Replacements in a minibinder against a regulator of ribonuclease activity B domain

The target was a regulator of ribonuclease activity B domain-containing protein from Gammaproteobacteria.

Target sequence: MRKLLISLMAMLGFSGVQAAEFPPNVEMNAKTIQALIDAGSDPSKPHPLEHHFYCFSSDLLKKLMAKGESLGYRVANVGDNVHDGTHYWYGDLIKETVLDIKVINSENSLMLKLASEFDADYDGWGTPVVE

Starting binder: NGPRLKYVRGNLGVVLQADDNGLDIRANPEALEIEGETEEERELREEFIEELEEYFEEAEEKYSGPATEEEFREIIREILNKKIEFLIELKKLR

Structure prediction before any mutation:
Amino acid sequence: MRKLLISLMAMLGFSGVQAAEFPPNVEMNAKTIQALIDAGSDPSKPHPLEHHFYCFSSDLLKKLMAKGESLGYRVANVGDNVHDGTHYWYGDLIKETVLDIKVINSENSLMLKLASEFDADYDGWGTPVVE
Amino acid sequence: NGPRLKYVRGNLGVVLQADDNGLDIRANPEALEIEGETEEERELREEFIEELEEYFEEAEEKYSGPATEEEFREIIREILNKKIEFLIELKKLR
């Protein structure tokens, strides 16, 4: 029997990946925004926010990326890796976003929902400093 | 070669910052705490955090000064590899 491909974060009960609701990781988002501001970002300016995903199925990652494009995101940084016998696929969904905690938390919740829909894991977000 | 990356990324348990002064990698252990965690699970998590911090020290020494985008992406991949290892081992306990 083939091993069932399941999101590791959801199986382990990490906050923000529960199926019924998709609460954002408010504390991490606030810390990440503050680090950007400390590094010189102007939070009122759009930033090319990169949402990172990984998955244990090539097909499911491709479907996740396609769904993100249909929602207006750009796809980038797609690839795969084999580490310690584990094969995983990764990719980014990118959208211009201001560094507003309410906006970021809303995006975070949507990304968690997308990851759940495709049995993928959401691996947070990053962006270059925009002064 | 090209301009050095000024970039911040936050994910489960890690904030990673690259700027003109080099890399600054900070673990956020609170994000890795597990609800209803057994003692064996706690030991695994603590071992993982030590492994991450050891890697952060090595990376910060290796990439003194501003990181290129390729160097930054390699570090992200290495952190992801360690997190996936940890999550797989944790699954075996639950």

Nothing was measured experimentally; all structures and binding effects were computational predictions.

1. R26D+N81D changed binder R26, which grazed target A35, and binder N81 in helix 2, which hydrogen-bonded to target N81 and Y88 and lay against H83. The predicted effect on binding was neutral, so the starting binder remained the working design. D26 made no steady contact. D81 kept the old contacts and added a hydrogen bond to target H83 while binder E85 lost its own, possibly an even trade.

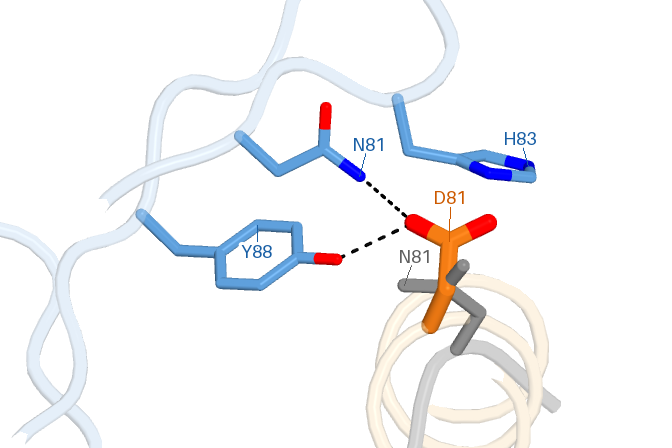
N81D beside target N81, H83 and Y88, with the old side chain gray, the new one orange and target residues blue. Each close-up shows one of several predicted models, with close polar atoms joined by dashes; only those that persist from model to model count as bonds in the text.

2. G10Y+N11I+I84L altered a binder loop, where G10 paired backbones with target W125 and N11 touched D123, and helix 2, where I84 rested on target Y54, F56 and Y88. In the prediction, this variant fell far short of the working design. Y10 added contacts with target N25, M28, T32 and G124, while I11 and L84 kept their partners. The loop may have needed glycine's flexibility, though no replacement was isolated.

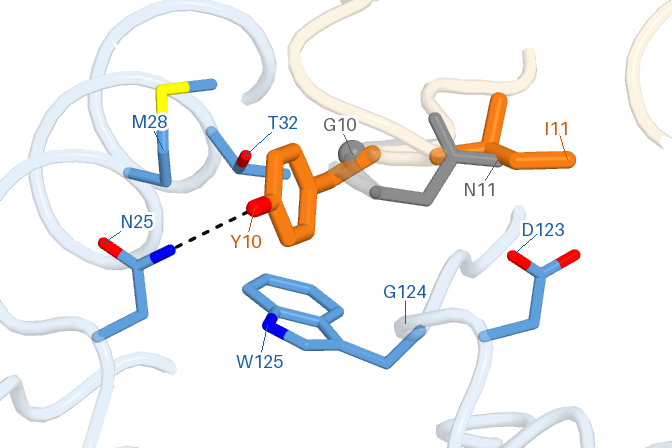
G10Y+N11I near target N25, M28, T32, D123 and W125.

3. Y7W+K91V replaced binder Y7 in strand 1, which hydrogen-bonded to target E50 and the G126 backbone, and binder K91, which had no steady partner. The variant was expected to bind about as before and was set aside. W7 touched target T127 and P128 without either hydrogen bond, and V91 met target L4, L5 and L8. New hydrophobic contact may have offset the lost polar bonds.

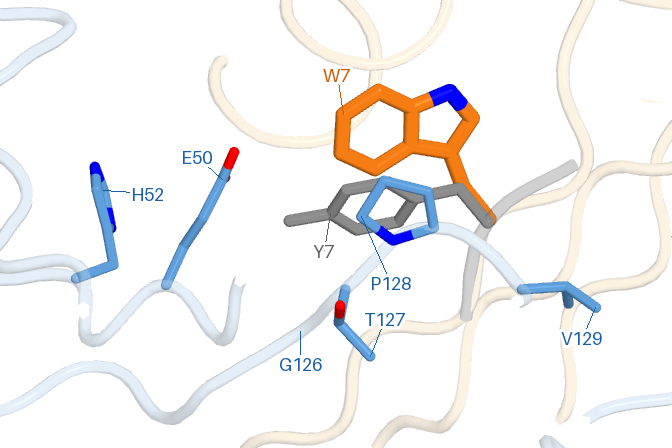
Y7W near target E50, G126, T127 and P128.

4. V8M+N11W+R77V changed binder V8 in strand 1, which sat against target A35 and L36 and paired backbones with T127. Binder N11 and R77 had touched target D123 and N81, respectively. The computed effect was strongly unfavorable. M8 kept valine's partners, W11 spread over target N25 and Y122 through G124, and V77 lost contact. Extra bulk may have strained the strand and loop, but the contacts did not single out a cause.

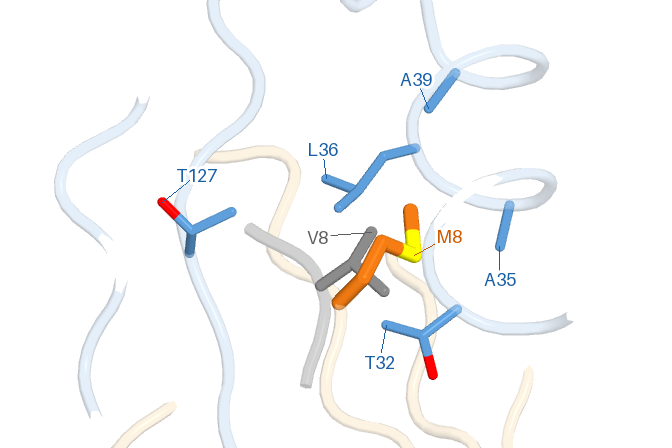
V8M near target T32, A35, L36 and T127.

5. L5F+K82M involved binder residues in strand 1 and helix 2, neither in steady contact with the target. The variant was predicted to outperform the working design and took its place. The new side chains made no steady contact either, but the pose shifted: binder R9 gave up its salt bridge to target D123 and gained hydrogen bonds to the E50 and G124 backbones. The benefit was presumably indirect.

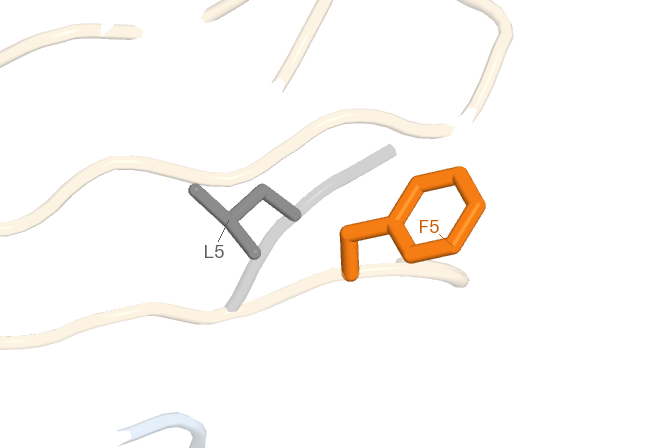
L5F, with no target residue close enough to draw.

6. V8D+R73T replaced the binder valine that met target L36 and T127, and the helix 2 arginine that formed a salt bridge with target E50. The modelled binder bound far less readily. In a shifted pose, D8 only skimmed the target, T73 had no steady partner, and binder K6 lost target A39 and V129. A carboxylate probably suited valine's hydrophobic site poorly, though the missing salt bridge could also have mattered.

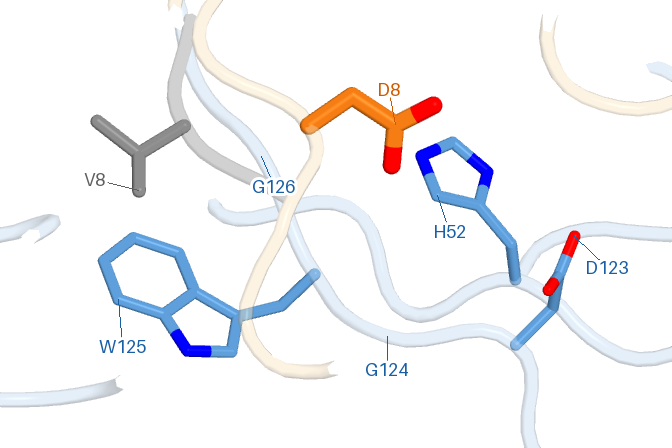
V8D near target H52 and D123 through G126, with the old binder laid onto the new pose.

7. K6L+E85F changed binder K6 in strand 1, which hydrogen-bonded to the backbones of target A39 and V129, and binder E85 in helix 2, which hydrogen-bonded to target N81 and Y88. The predicted effect was unfavorable. L6 still touched target V129, and F85 touched target H83 and Y88, but those hydrogen bonds vanished, as did the one from binder G10 to target W125. Looser strand pairing was a plausible cause.

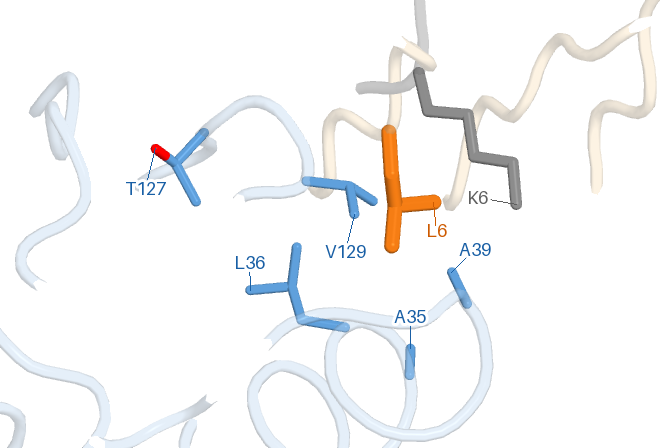
K6L near target A39, T127 and V129.

8. Y7W+E89T replaced binder Y7, hydrogen-bonded to target E50, and binder E89 in helix 2, hydrogen-bonded to target H83. This variant was computed to underperform the working design. The pose moved, W7 lay against target E50 and G126 through P128 without a hydrogen bond, and T89 lost contact. Y7W had earlier been part of a neutral variant, which cast some suspicion on E89T, although the background differed.

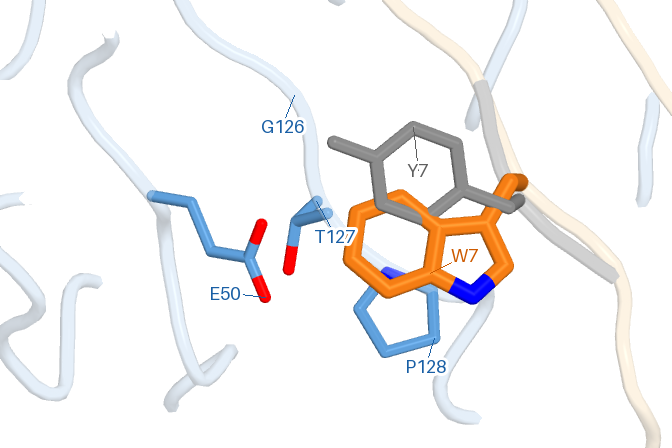
Y7W beside target E50, G126, T127 and P128.

9. G10F+R73H+I84M altered binder G10, paired with target W125, binder R73, salt-bridged to target E50, and binder I84, seated on target Y54 and Y88. The variant was expected to bind much less readily. F10 reached target M28, H73 hydrogen-bonded to target E50, and M84 added target F56, but binder R9 lost its hydrogen bonds to the target backbone. An aromatic residue at position 10 may have disturbed the adjoining strand.

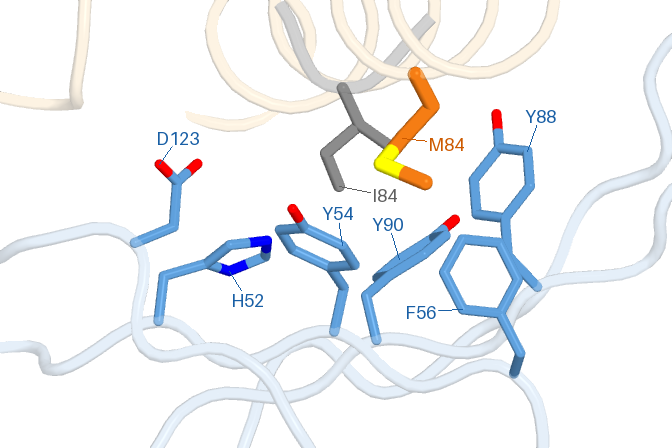
I84M near target Y54, F56 and Y88.

10. F5L+Q17E+A27M changed binder residues in strands 1, 2 and 3, none with a steady target contact. The computed effect was favorable, and this became the working design, with K82M retained and leucine back at position 5. Of the three, only E17 even brushed the target, at A39. Elsewhere, binder I34 and L87 gained target F22, and binder I88 gained target H83. Subtle repacking may have helped, but direct contacts offered no explanation.

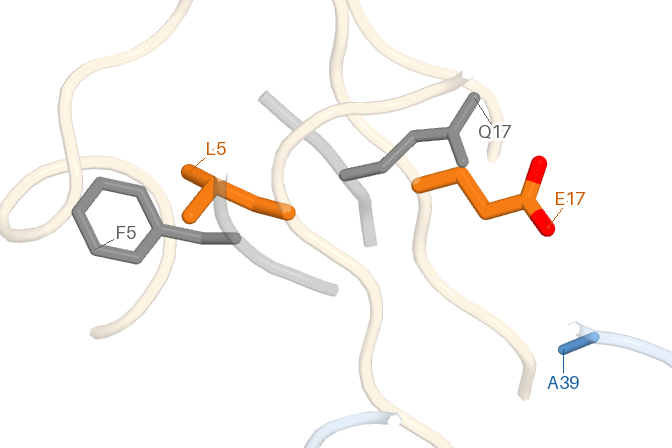
Q17E+F5L, with target A39.

11. I34Y+E85V replaced binder loop residue I34, which touched target F22, and binder E85, which lay against target H83 and hydrogen-bonded to Y88. Predicted performance matched the working design, which was kept. Y34 made no steady contact, and V85 retained only target H83. Binder N81 picked up a hydrogen bond to target Y88, perhaps compensating.

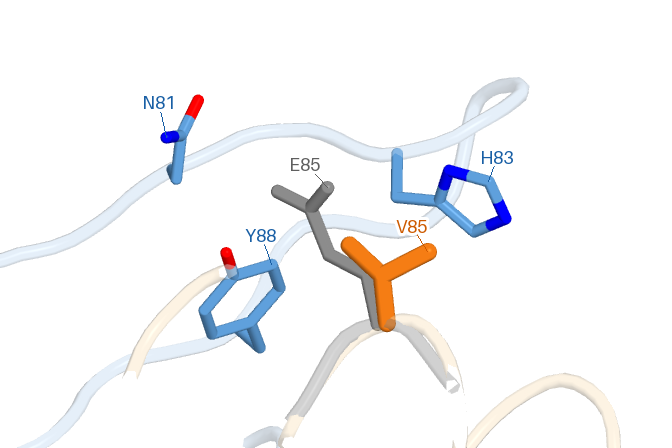
E85V near target N81, H83 and Y88.

12. Y7L+I88S changed binder Y7, which contacted target E50 and G126 through P128, and binder I88 in helix 2, which nestled among target F56, H83, T86 and Y88. The modelled binder engaged the target far less readily. L7 kept only target G126, S88 lost contact, and binder K6 lost its hydrogen bonds and salt bridge as the pose shifted. A small polar serine probably could not fill isoleucine's largely aromatic site, though the two effects were not separated.

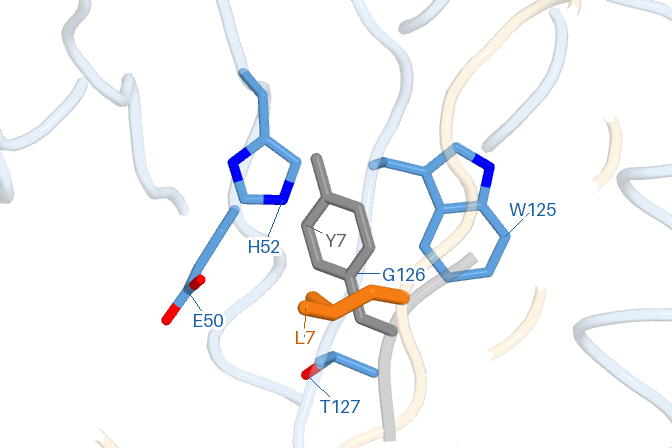
Y7L near target E50, G126 and T127, with the old binder laid onto the new pose.

13. Y7S+R9L replaced the same binder tyrosine along with R9, which hydrogen-bonded to the backbones of target E50, D123 and G124. The predicted effect was favorable, and both were carried into the working design. S7 and L9 made only glancing contact. In the shifted pose, however, binder N11 paired backbones with target W125, binder R77 formed a salt bridge with target D92, and binder K83 met target D123. Smaller side chains may have let the binder settle differently.

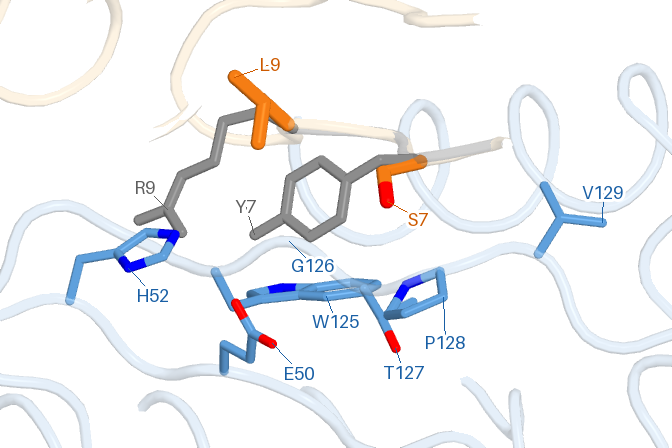
Y7S+R9L near target E50, H52 and W125 through V129.

14. V8Q+R77K+E85T altered binder V8, against target A35 and L36, binder R77, at target Y90 and D92, and binder E85, at target H83 and Y88. The variant was computed to lag far behind the working design. Q8 hydrogen-bonded to target T32 and paired with W125 instead of T127, while binder N11 lost its own pairing. K77 barely reached the target, and T85 bonded to target H83 and D84. Polar glutamine may have pulled the strand out of register.

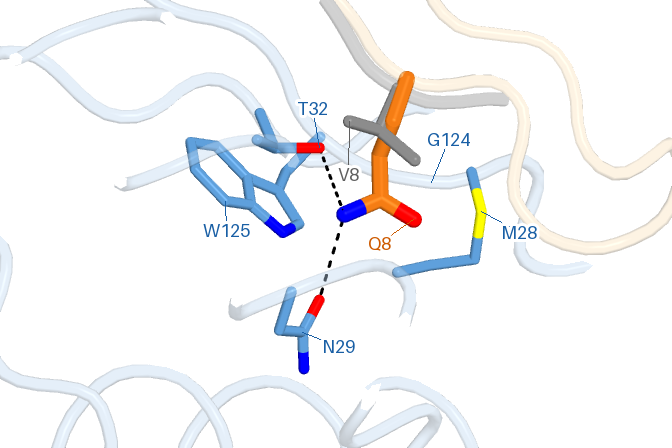
V8Q near target M28, T32 and W125, with the old binder laid onto the new pose.

15. L9Y+E85N changed binder L9, which grazed target W125 and G126, and binder E85, which contacted target H83 and Y88. Binding was expected to stay about the same, and the working design stood. Y9 hydrogen-bonded to target E50 and touched H52 and G126, while N85 preserved the bond to target Y88. Binder N11 lost its pairing with target W125, which may have cancelled the gains.

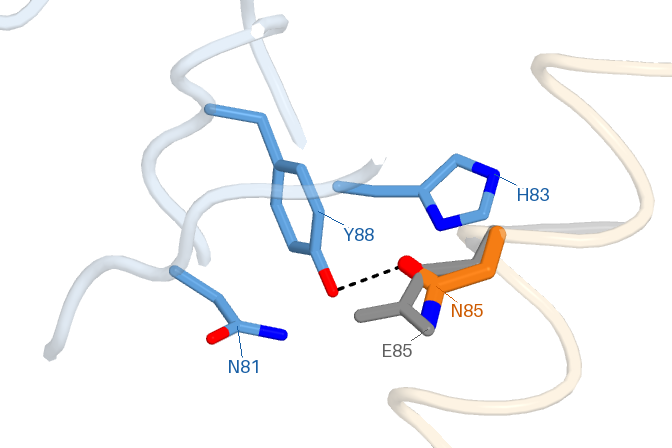
E85N near target N81, H83 and Y88.

16. S7H+V8I+L9R replaced three consecutive binder residues: V8, which held target A35, L36 and T127, and its two lightly engaged neighbors. The modelled effect was strongly unfavorable. R9 formed a salt bridge with target D123, but the pose shifted, H7 and I8 hardly touched the target, and binder K6 and N11 lost contacts. Even isoleucine may have been too large for valine's site, although the flanking replacements could have contributed.

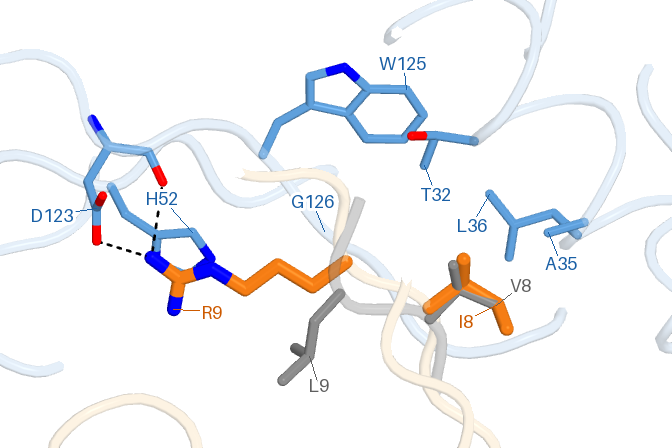
V8I+L9R near target T32, A35, L36 and D123.

17. N81R+E89N changed binder N81, resting on target Y88, and binder E89, hydrogen-bonded to target H83 near the like-charged D84. The variant was predicted to perform like the working design and was not adopted. R81 hydrogen-bonded to target Y90, and N89 kept the bond to target H83. Binder R77 lost target Y90 and D92, so one arginine's gain may have balanced the other's loss.

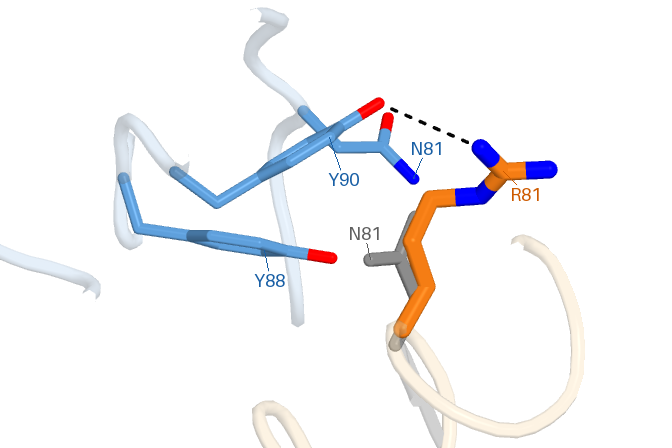
N81R near target N81, Y88 and Y90.

The best design overall was variant 13, which carried Y7S+R9L+Q17E+A27M+K82M relative to the start. It was predicted to bind far better than the starting binder, with a confidently modelled interface.

Final binder: NGPRLKSVLGNLGVVLEADDNGLDIRMNPEALEIEGETEEERELREEFIEELEEYFEEAEEKYSGPATEEEFREIIREILNMKIEFLIELKKLR

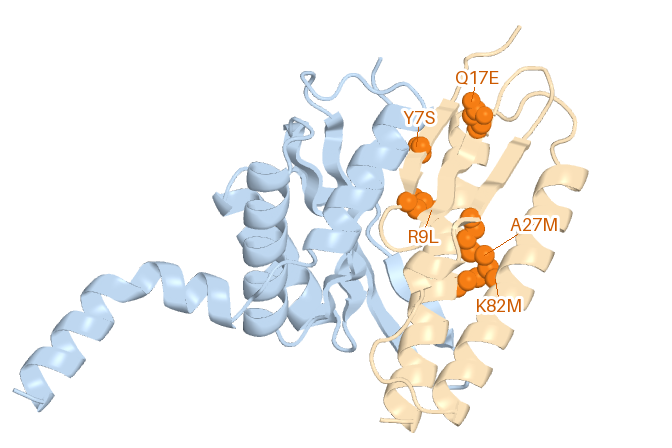
The final complex, with the target pale blue, the binder pale orange and side chains that differ from the start as orange spheres.

The predictions favored a binder whose first strand and loop paired backbones with the target: K6 with target V129, V8 with target T127, and G10 and N11 with target W125. The preferred side chains were lysine at 6, reaching target A39 and E131, compact hydrophobic valine at 8, against target A35 and L36, glycine at 10, and asparagine at 11, hydrogen-bonded to target D123. Binder positions 7 and 9 needed little direct contact, and serine with leucine served well as a pair.

Along helix 2, the predictions favored aliphatic side chains at binder positions 80, 84, 87 and 88, covering target H52, Y54, F56 and Y88. Around them, positively charged binder R77, K83, K91 and K92 met target D92, D123, D121 and D84, respectively. Binder positions 81 and 85 tolerated several side chains, and 89 accepted an asparagine that kept its hydrogen bond to target H83.

The replacements to avoid were larger or polar residues at binder position 8, aromatics at 10, bulky hydrophobics at 11, leucine at 6 and serine at 88. Each was tested only alongside other changes, so these preferences remained inferences, with the most consistent support for keeping valine at 8.